# Substitutions in a minibinder against a bacterial PD(D/E)XK endonuclease domain

The target is a bacterial PD(D/E)XK endonuclease domain-containing protein.

Target sequence: MHIKTKGYIAEMYVAARLIEDGWRVLNPIGENNRYDLVAEKDGKFVRIQVKYVTPKNGAMDVNCRSSNNWSVLSYSAKEIDVIAAFNPEDKLIYYIPVSEINKCTFKLRIKPTKNRQKLKVHLTDDFVKLKF

Starting binder: MLKIVFFLAFRFFKKNPGGNPKYYYVFQNMFNKFLKFIEQDDDDDDDKEDDVEALAEAFAFLLERILNR

Backbone model:
Amino acid sequence: MHIKTKGYIAEMYVAARLIEDGWRVLNPIGENNRYDLVAEKDGKFVRIQVKYVTPKNGAMDVNCRSSNNWSVLSYSAKEIDVIAAFNPEDKLIYYIPVSEINKCTFKLRIKPTKNRQKLKVHLTDDFVKLKF
Amino acid sequence: MLKIVFFLAFRFFKKNPGGNPKYYYVFQNMFNKFLKFIEQDDDDDDDKEDDVEALAEAFAFLLERILNR
Repeated sequence: MHIKTKGYIAEMYVAARLIEDGWRVLNPIGENNRYDLVAEKDGKFVRIQVKYVTPKNGAMDVNCRSSNNWSVLSYSAKEIDVIAAFNPEDKLIYYIPVSEINKCTFKLRIKPTKNRQKLKVHLTDDFVKLKF
Repeated sequence: MLKIVFFLAFRFFKKNPGGNPKYYYVFQNMFNKFLKFIEQDDDDDDDKEDDVEALAEAFAFLLERILNR
């Protein structure tokens, strides 16, 4: 499957789910934007970058890399608010606020461990809703 | 799936003759992306029919949400 096709699929599913959840969805005009969609609800605007992320080894590895070599966190917060990670296997979407990203890759584990012994494990269940 | 997508797109335009400002640009942007993909002449298109079907399924999912506002 072509990379462009994956991007379009993810955008369509994310837009559909946002509309289902009562958000207004807007598309930016032009091709210079770092975000793909804007979600609006009650006058609040959320800039969303969409990622197509096939799970591997029970986790989704979301690429949060900025084009700036200085800092992913600093540059991303300037340009986007949320990364929406689309899982093509189950069509589910996870919303990662940029404020929680401190690496070039954000790992979401799909299956919780039985004992939750790891302090820095991010579970998909914790990112299901676009928080406001 | 392709016939379903064009049927749903046709229904969108008939149902919204004055334009639905809430979702008009979302529909238009996504439909143009879909059209550009299916119009591409791809010289290694072994999997193109599968890609077209996956994209059509996603777009139909979106159209159903837009139409059922």

All structures and outcomes here are computed predictions, with no assay behind them.

1. N29V changes a residue in the binder's second helix that rests against target N27. The mutant scores above the starting design and becomes the baseline. Valine keeps the same partner, so the contacts do not explain the gain, though a small nonpolar side chain may be easier to bury here than an amide.

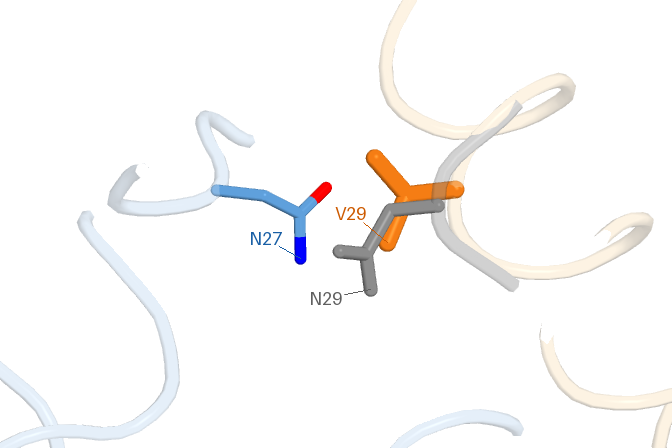
N29V beside target N27, with the old side chain in gray, the new one in orange and target residues in blue, as in all close-ups. These views use one predicted model apiece and draw its polar contacts as dashes; only those that persist from model to model count as bonds in the text.

2. R69Q replaces the binder's last residue, which has no stable contact with the target. It scores above the baseline and is kept. Glutamine settles against target I19, and a shorter, uncharged side chain plausibly suits that hydrophobic neighbor.

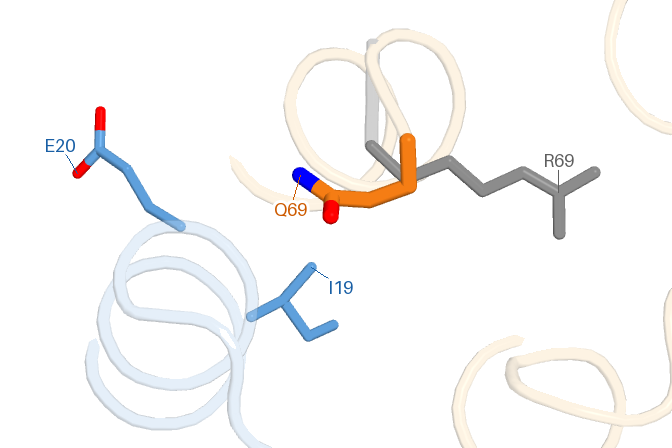
R69Q with target I19 and E20.

3. K36E, F37A, L62F and R65A come together. Binder K36 has no lasting partner, F37 touches target T5, and L62 touches target A15 and A16. Binder R65 meets target A16 and forms a salt bridge with E20, but lies near the like-charged R17. Scoring above the baseline, all four carry forward. Binder E36 gains a salt bridge to target K4 and a hydrogen bond to Y8, while F62 adds target M12. Binder A65 still touches target A16 and E20, and A37 only grazes the surface. Better charge matching may outweigh the lost salt bridge, but no substitution is isolated.

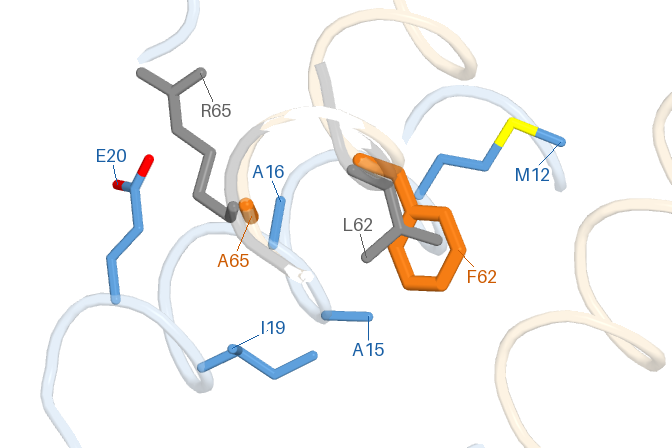
L62F and R65A with target M12, A15, A16, I19 and E20.

4. K22Q, K33L and F61V alter three contacts: binder K22 sits near the like-charged target R24, K33 lies against target Y8 and pairs with E11, and F61 covers target Y13, A16 and R17. This mutant scores far below the baseline. The repulsion from target R24 is gone, but so is the E11 salt bridge, and binder V61 reaches only target Y13. Either loss could contribute.

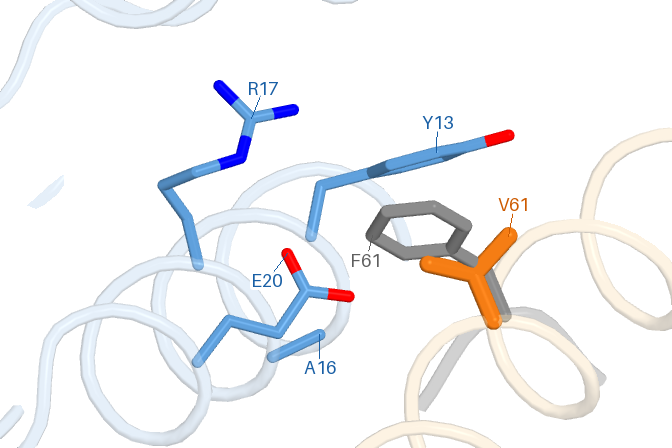
F61V with target Y13, A16, R17 and E20.

5. A58R, F61G and Q69F fall in and just after the binder's third helix. Binder A58 nestles among target I9, M12 and Y13, F61 spans target Y13, A16 and R17, and Q69 touches target I19. The score drops far below the baseline, and the model cannot place the binder reliably. Arginine probably crowds a site that fits alanine, while glycine removes a ring and tends to weaken helices.

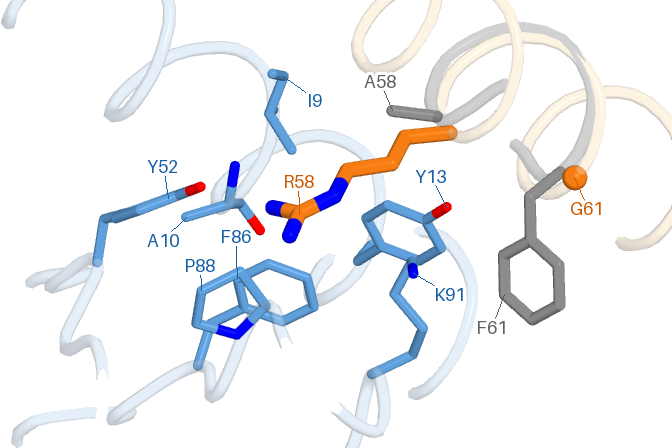
A58R and F61G, overlaid on the earlier design's pose, near target I9, Y13 and K91.

6. M30I, L55G, I66F and Q69K are combined. Binder M30 contacts target E11 and M12, L55 contacts target T5, I9 and M12, and both I66 (faintly) and Q69 touch target I19. The result scores far below the baseline, with no dependable binding position. Changing two residues around target M12 may disrupt the hydrophobic center, though the four effects cannot be separated.

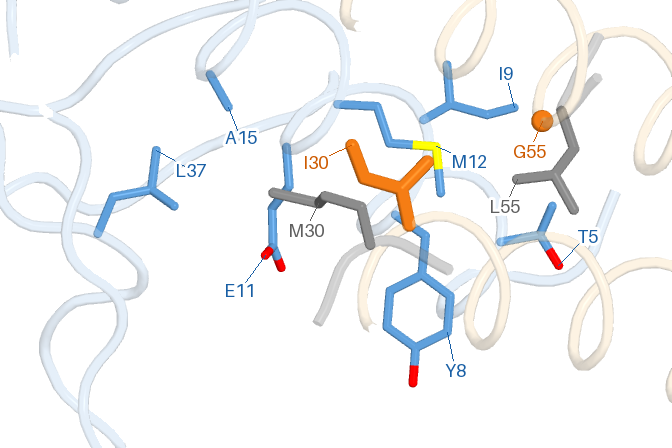
L55G and M30I, overlaid on the earlier design's pose, with target T5, Y8, I9, E11 and M12.

7. N20D and Y25P change binder residues with no regular target partner, while L55I changes one that touches target T5, I9 and M12. The mutant scores above the baseline and takes its place. Binder I55 trades target T5 for Y8, and V26 regains an earlier contact with target V25, although F62 loses target M12. Isoleucine may fit better, or D20 and P25, still out of contact, may help shape the start of the second helix.

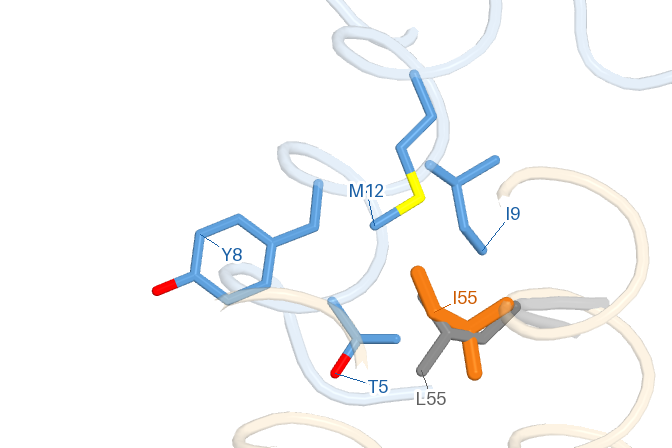
L55I with target T5, Y8, I9 and M12.

8. K22V, I55V and F61L each shorten a side chain. Binder K22 lies against target R24, I55 against target Y8, I9 and M12, and F61 against target Y13, A16 and R17. The score is about level with the baseline, which stays. Binder V22 touches target R24 without repulsion, V55 loses target Y8, and L61 keeps only target Y13. Gains and losses may cancel, but the wider reach of F61 appears dispensable here, so its loss alone may not explain mutant 4.

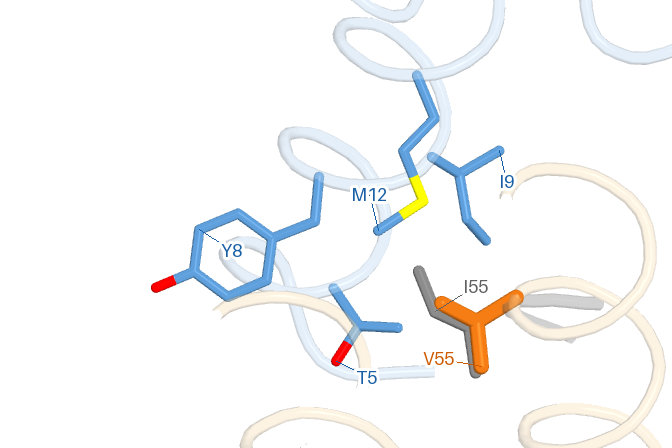
I55V with target T5, Y8, I9 and M12.

9. In E36A, E57M and Q69R, binder E36 starts out bonded to target K4 and Y8, E57 brushes target Y13 and K91, and Q69 rests on target I19. Together they score below the baseline. Binder A36 loses both polar bonds and M57 hardly engages. Binder R69 now hydrogen-bonds to the backbone of target I19, yet arginine was the weaker choice in the comparison for mutant 2. Both its return and the loss of E36 are plausible costs.

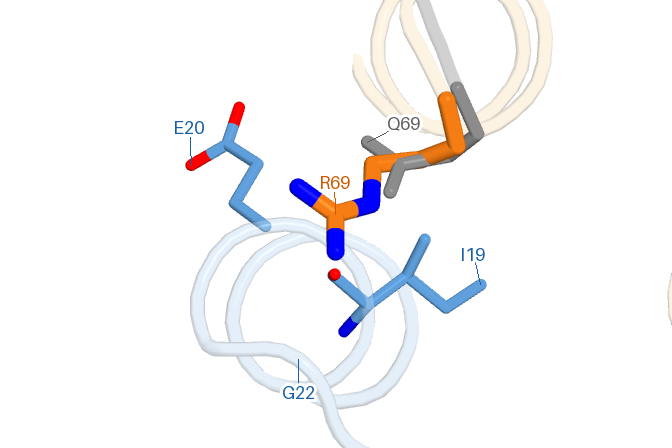
Q69R with target I19, E20 and G22.

10. M30L alone swaps the binder methionine lying against target E11 and M12. It scores far below the baseline, and the binder's placement becomes uncertain. The two residues are similar in size and both hydrophobic, so shape probably matters: a flexible, unbranched chain may fit where leucine's forked tip cannot. Isoleucine in mutant 6 is consistent with this.

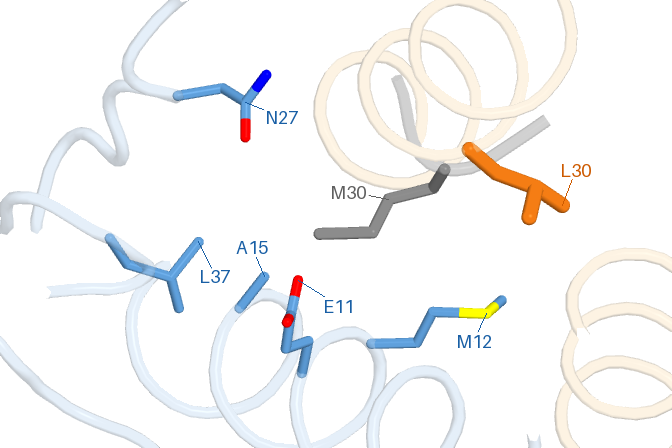
M30L with target E11, M12, A15, N27 and L37.

11. M30F, A54Y, F59L and A65Q are tested as a set. Binder M30 touches target E11 and M12, A54 skims target M1 and I9, F59 touches target M12, and A65 meets target A16 and E20. This mutant scores below the baseline. Binder F30 adds target A15, Y54 leans on target M1, L59 keeps target M12, and Q65 loses target E20. The complex still forms in the model, suggesting that position 30 accepts a flat ring more readily than a branched aliphatic chain. The cause of the decline is unclear.

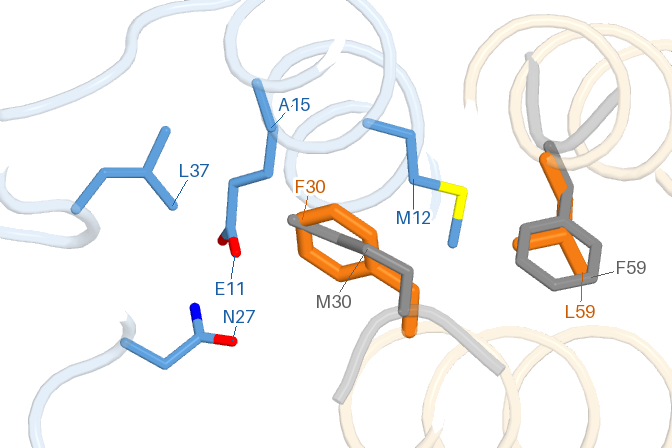
M30F and F59L with target E11, M12, A15, N27 and L37.

12. K22I, F34V, E36K and F59Y replace binder K22 beside target R24, F34 at the fringe of target M12, E36 bonded to target K4 and Y8, and F59 on target M12. The mutant scores far below the baseline and yields no trustworthy complex. Lysine at 36 would turn attraction to target K4 into repulsion, and changing the two phenylalanines could disturb the binder's own core.

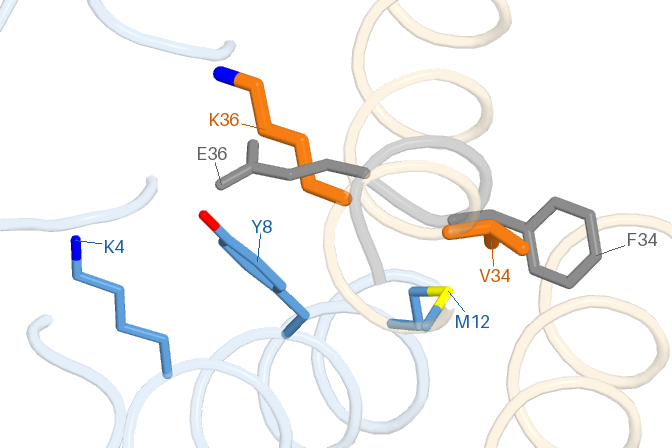
E36K and F34V with target K4, Y8 and M12.

13. V26F, V29L and E57D act where binder V26 meets target V25, V29 meets target N27, and E57 lightly touches target Y13 and K91. Their score lands far below the baseline. Binder F26 spreads over target A15, I19, V25 and N27, while L29 keeps N27 and D57 stays marginal. Elsewhere, binder F61 loses target R17 and F62 loses target A16, so the added bulk may push the third helix out of place.

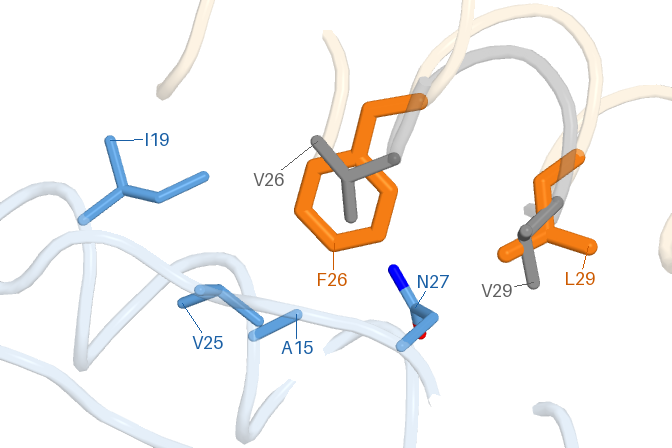
V26F and V29L with target A15, I19, V25 and N27.

14. Y23M, V29Y, K33F and F61Y change binder Y23 on target I19, V29 on target N27, K33 on target Y8 and E11, and F61 on target Y13, A16 and R17. The combination scores far below the baseline. Binder Y29 hydrogen-bonds to target E11, and Y61 to target R17 and E20, but M23 leaves the interface and F33 cannot form a salt bridge. The new hydrogen bonds apparently fail to compensate. As in mutant 4, losing K33 is a suspect.

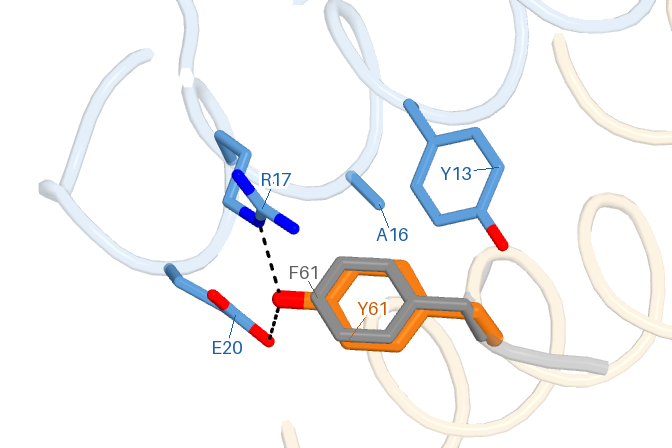
F61Y with target Y13, A16, R17 and E20.

15. D45W, A58W and I66F introduce three aromatic rings. Binder D45 and I66 only graze target M1 and I19, respectively, whereas A58 sits against target I9, M12 and Y13. The mutant scores far below the baseline, and no credible arrangement emerges. Together with mutant 5, this suggests little room at position 58, although neither tests it alone.

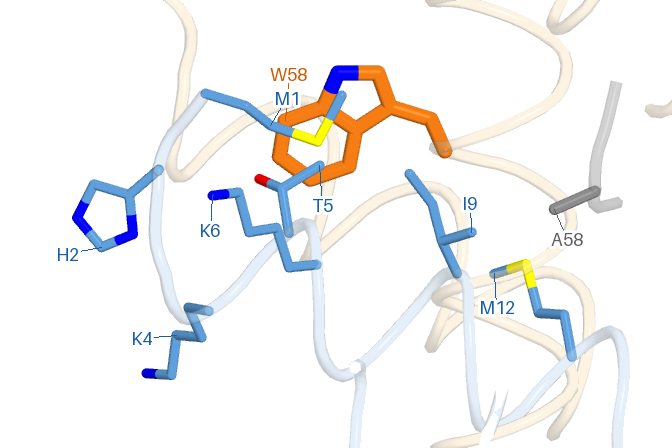
A58W, overlaid on the earlier design's pose, with target M1, T5, I9 and M12.

16. V5A trims a residue in the binder's first helix with no consistent target contact. The score is essentially unchanged, and valine is retained. Alanine also stays clear of the target, which likely explains the indifference, even though binder F62 regains target M12.

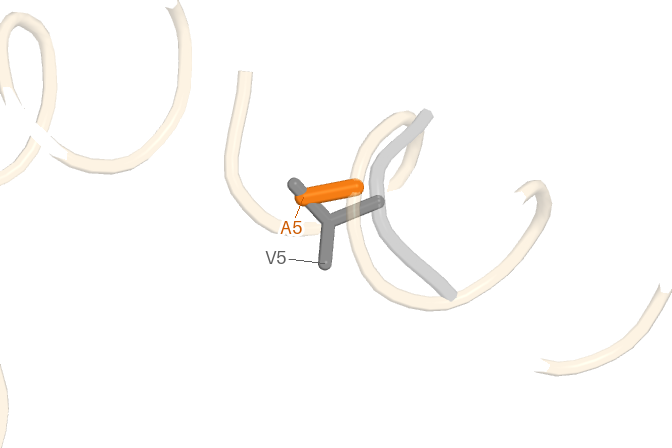
V5A, with no target residue close enough to draw.

17. V26L, E36F and F62Y replace binder V26 on target V25, E36 bonded to target K4 and Y8, and F62 on target A15 and A16. This set scores far below the baseline. Binder L26 keeps its partner, F36 touches target K4 and Y8 without polar bonds, and Y62 only skims its patch. A hydroxyl may be unwelcome on that nonpolar surface, and the lost salt bridge could add to the cost.

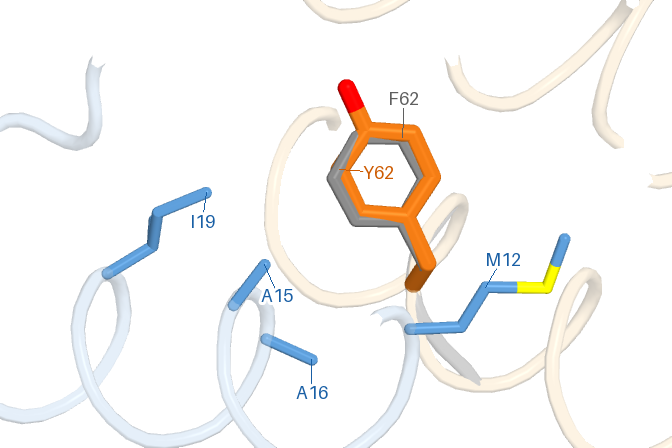
F62Y with target M12, A15, A16 and I19.

18. V26F, D42I, F59Y and Q69L alter binder V26 against target V25, D42 at the edge of target H2, F59 against target M12, and Q69 against target I19. The mutant scores far below the baseline. Binder Y59 and L69 keep their partners, while I42 has none. Binder F26 reaches target I19, V25 and N27, but Y23 loses target I19 and I55 loses target Y8. As in mutant 13, the ring at 26 may displace other contacts.

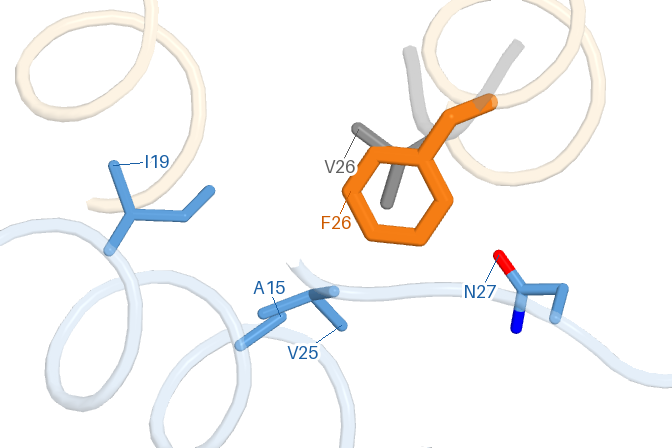
V26F with target A15, I19, V25 and N27.

Mutant 7 is the best design overall and scores far above the start, with a confidently predicted interface. It carries N20D, Y25P, N29V, K36E, F37A, L55I, L62F, R65A and R69Q.

Final binder: MLKIVFFLAFRFFKKNPGGDPKYYPVFQVMFNKFLEAIEQDDDDDDDKEDDVEAIAEAFAFFLEAILNQ

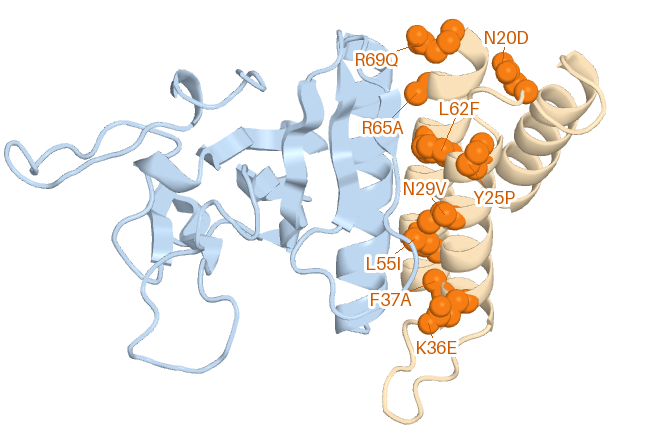
The whole final complex, with the target in pale blue, the binder in pale orange and side chains that differ from the start as orange spheres.

The predictions favor a close hydrophobic fit around target Y8, I9, M12, Y13, A15 and A16, supplied by the binder's second and third helices. That means methionine at binder position 30, isoleucine at 55, alanine at 58 and phenylalanine at 59, 61 and 62, with some apparent tolerance for smaller hydrophobic residues at 55 and 61. Around this center, they favor binder E36 facing target K4 and Y8, and K33 facing target E11. The other edge suits valines at binder 26 and 29 against target V25 and N27, Y23 and Q69 against target I19, and a small residue at 65.

The clearest thing to avoid is leucine at 30. Bulk at 26 or 58, tyrosine at 59 or 62, and loss of either salt bridge also accompany poorer predictions, though only in combined mutants. Extra contacts from a larger side chain are no guarantee of stronger predicted binding.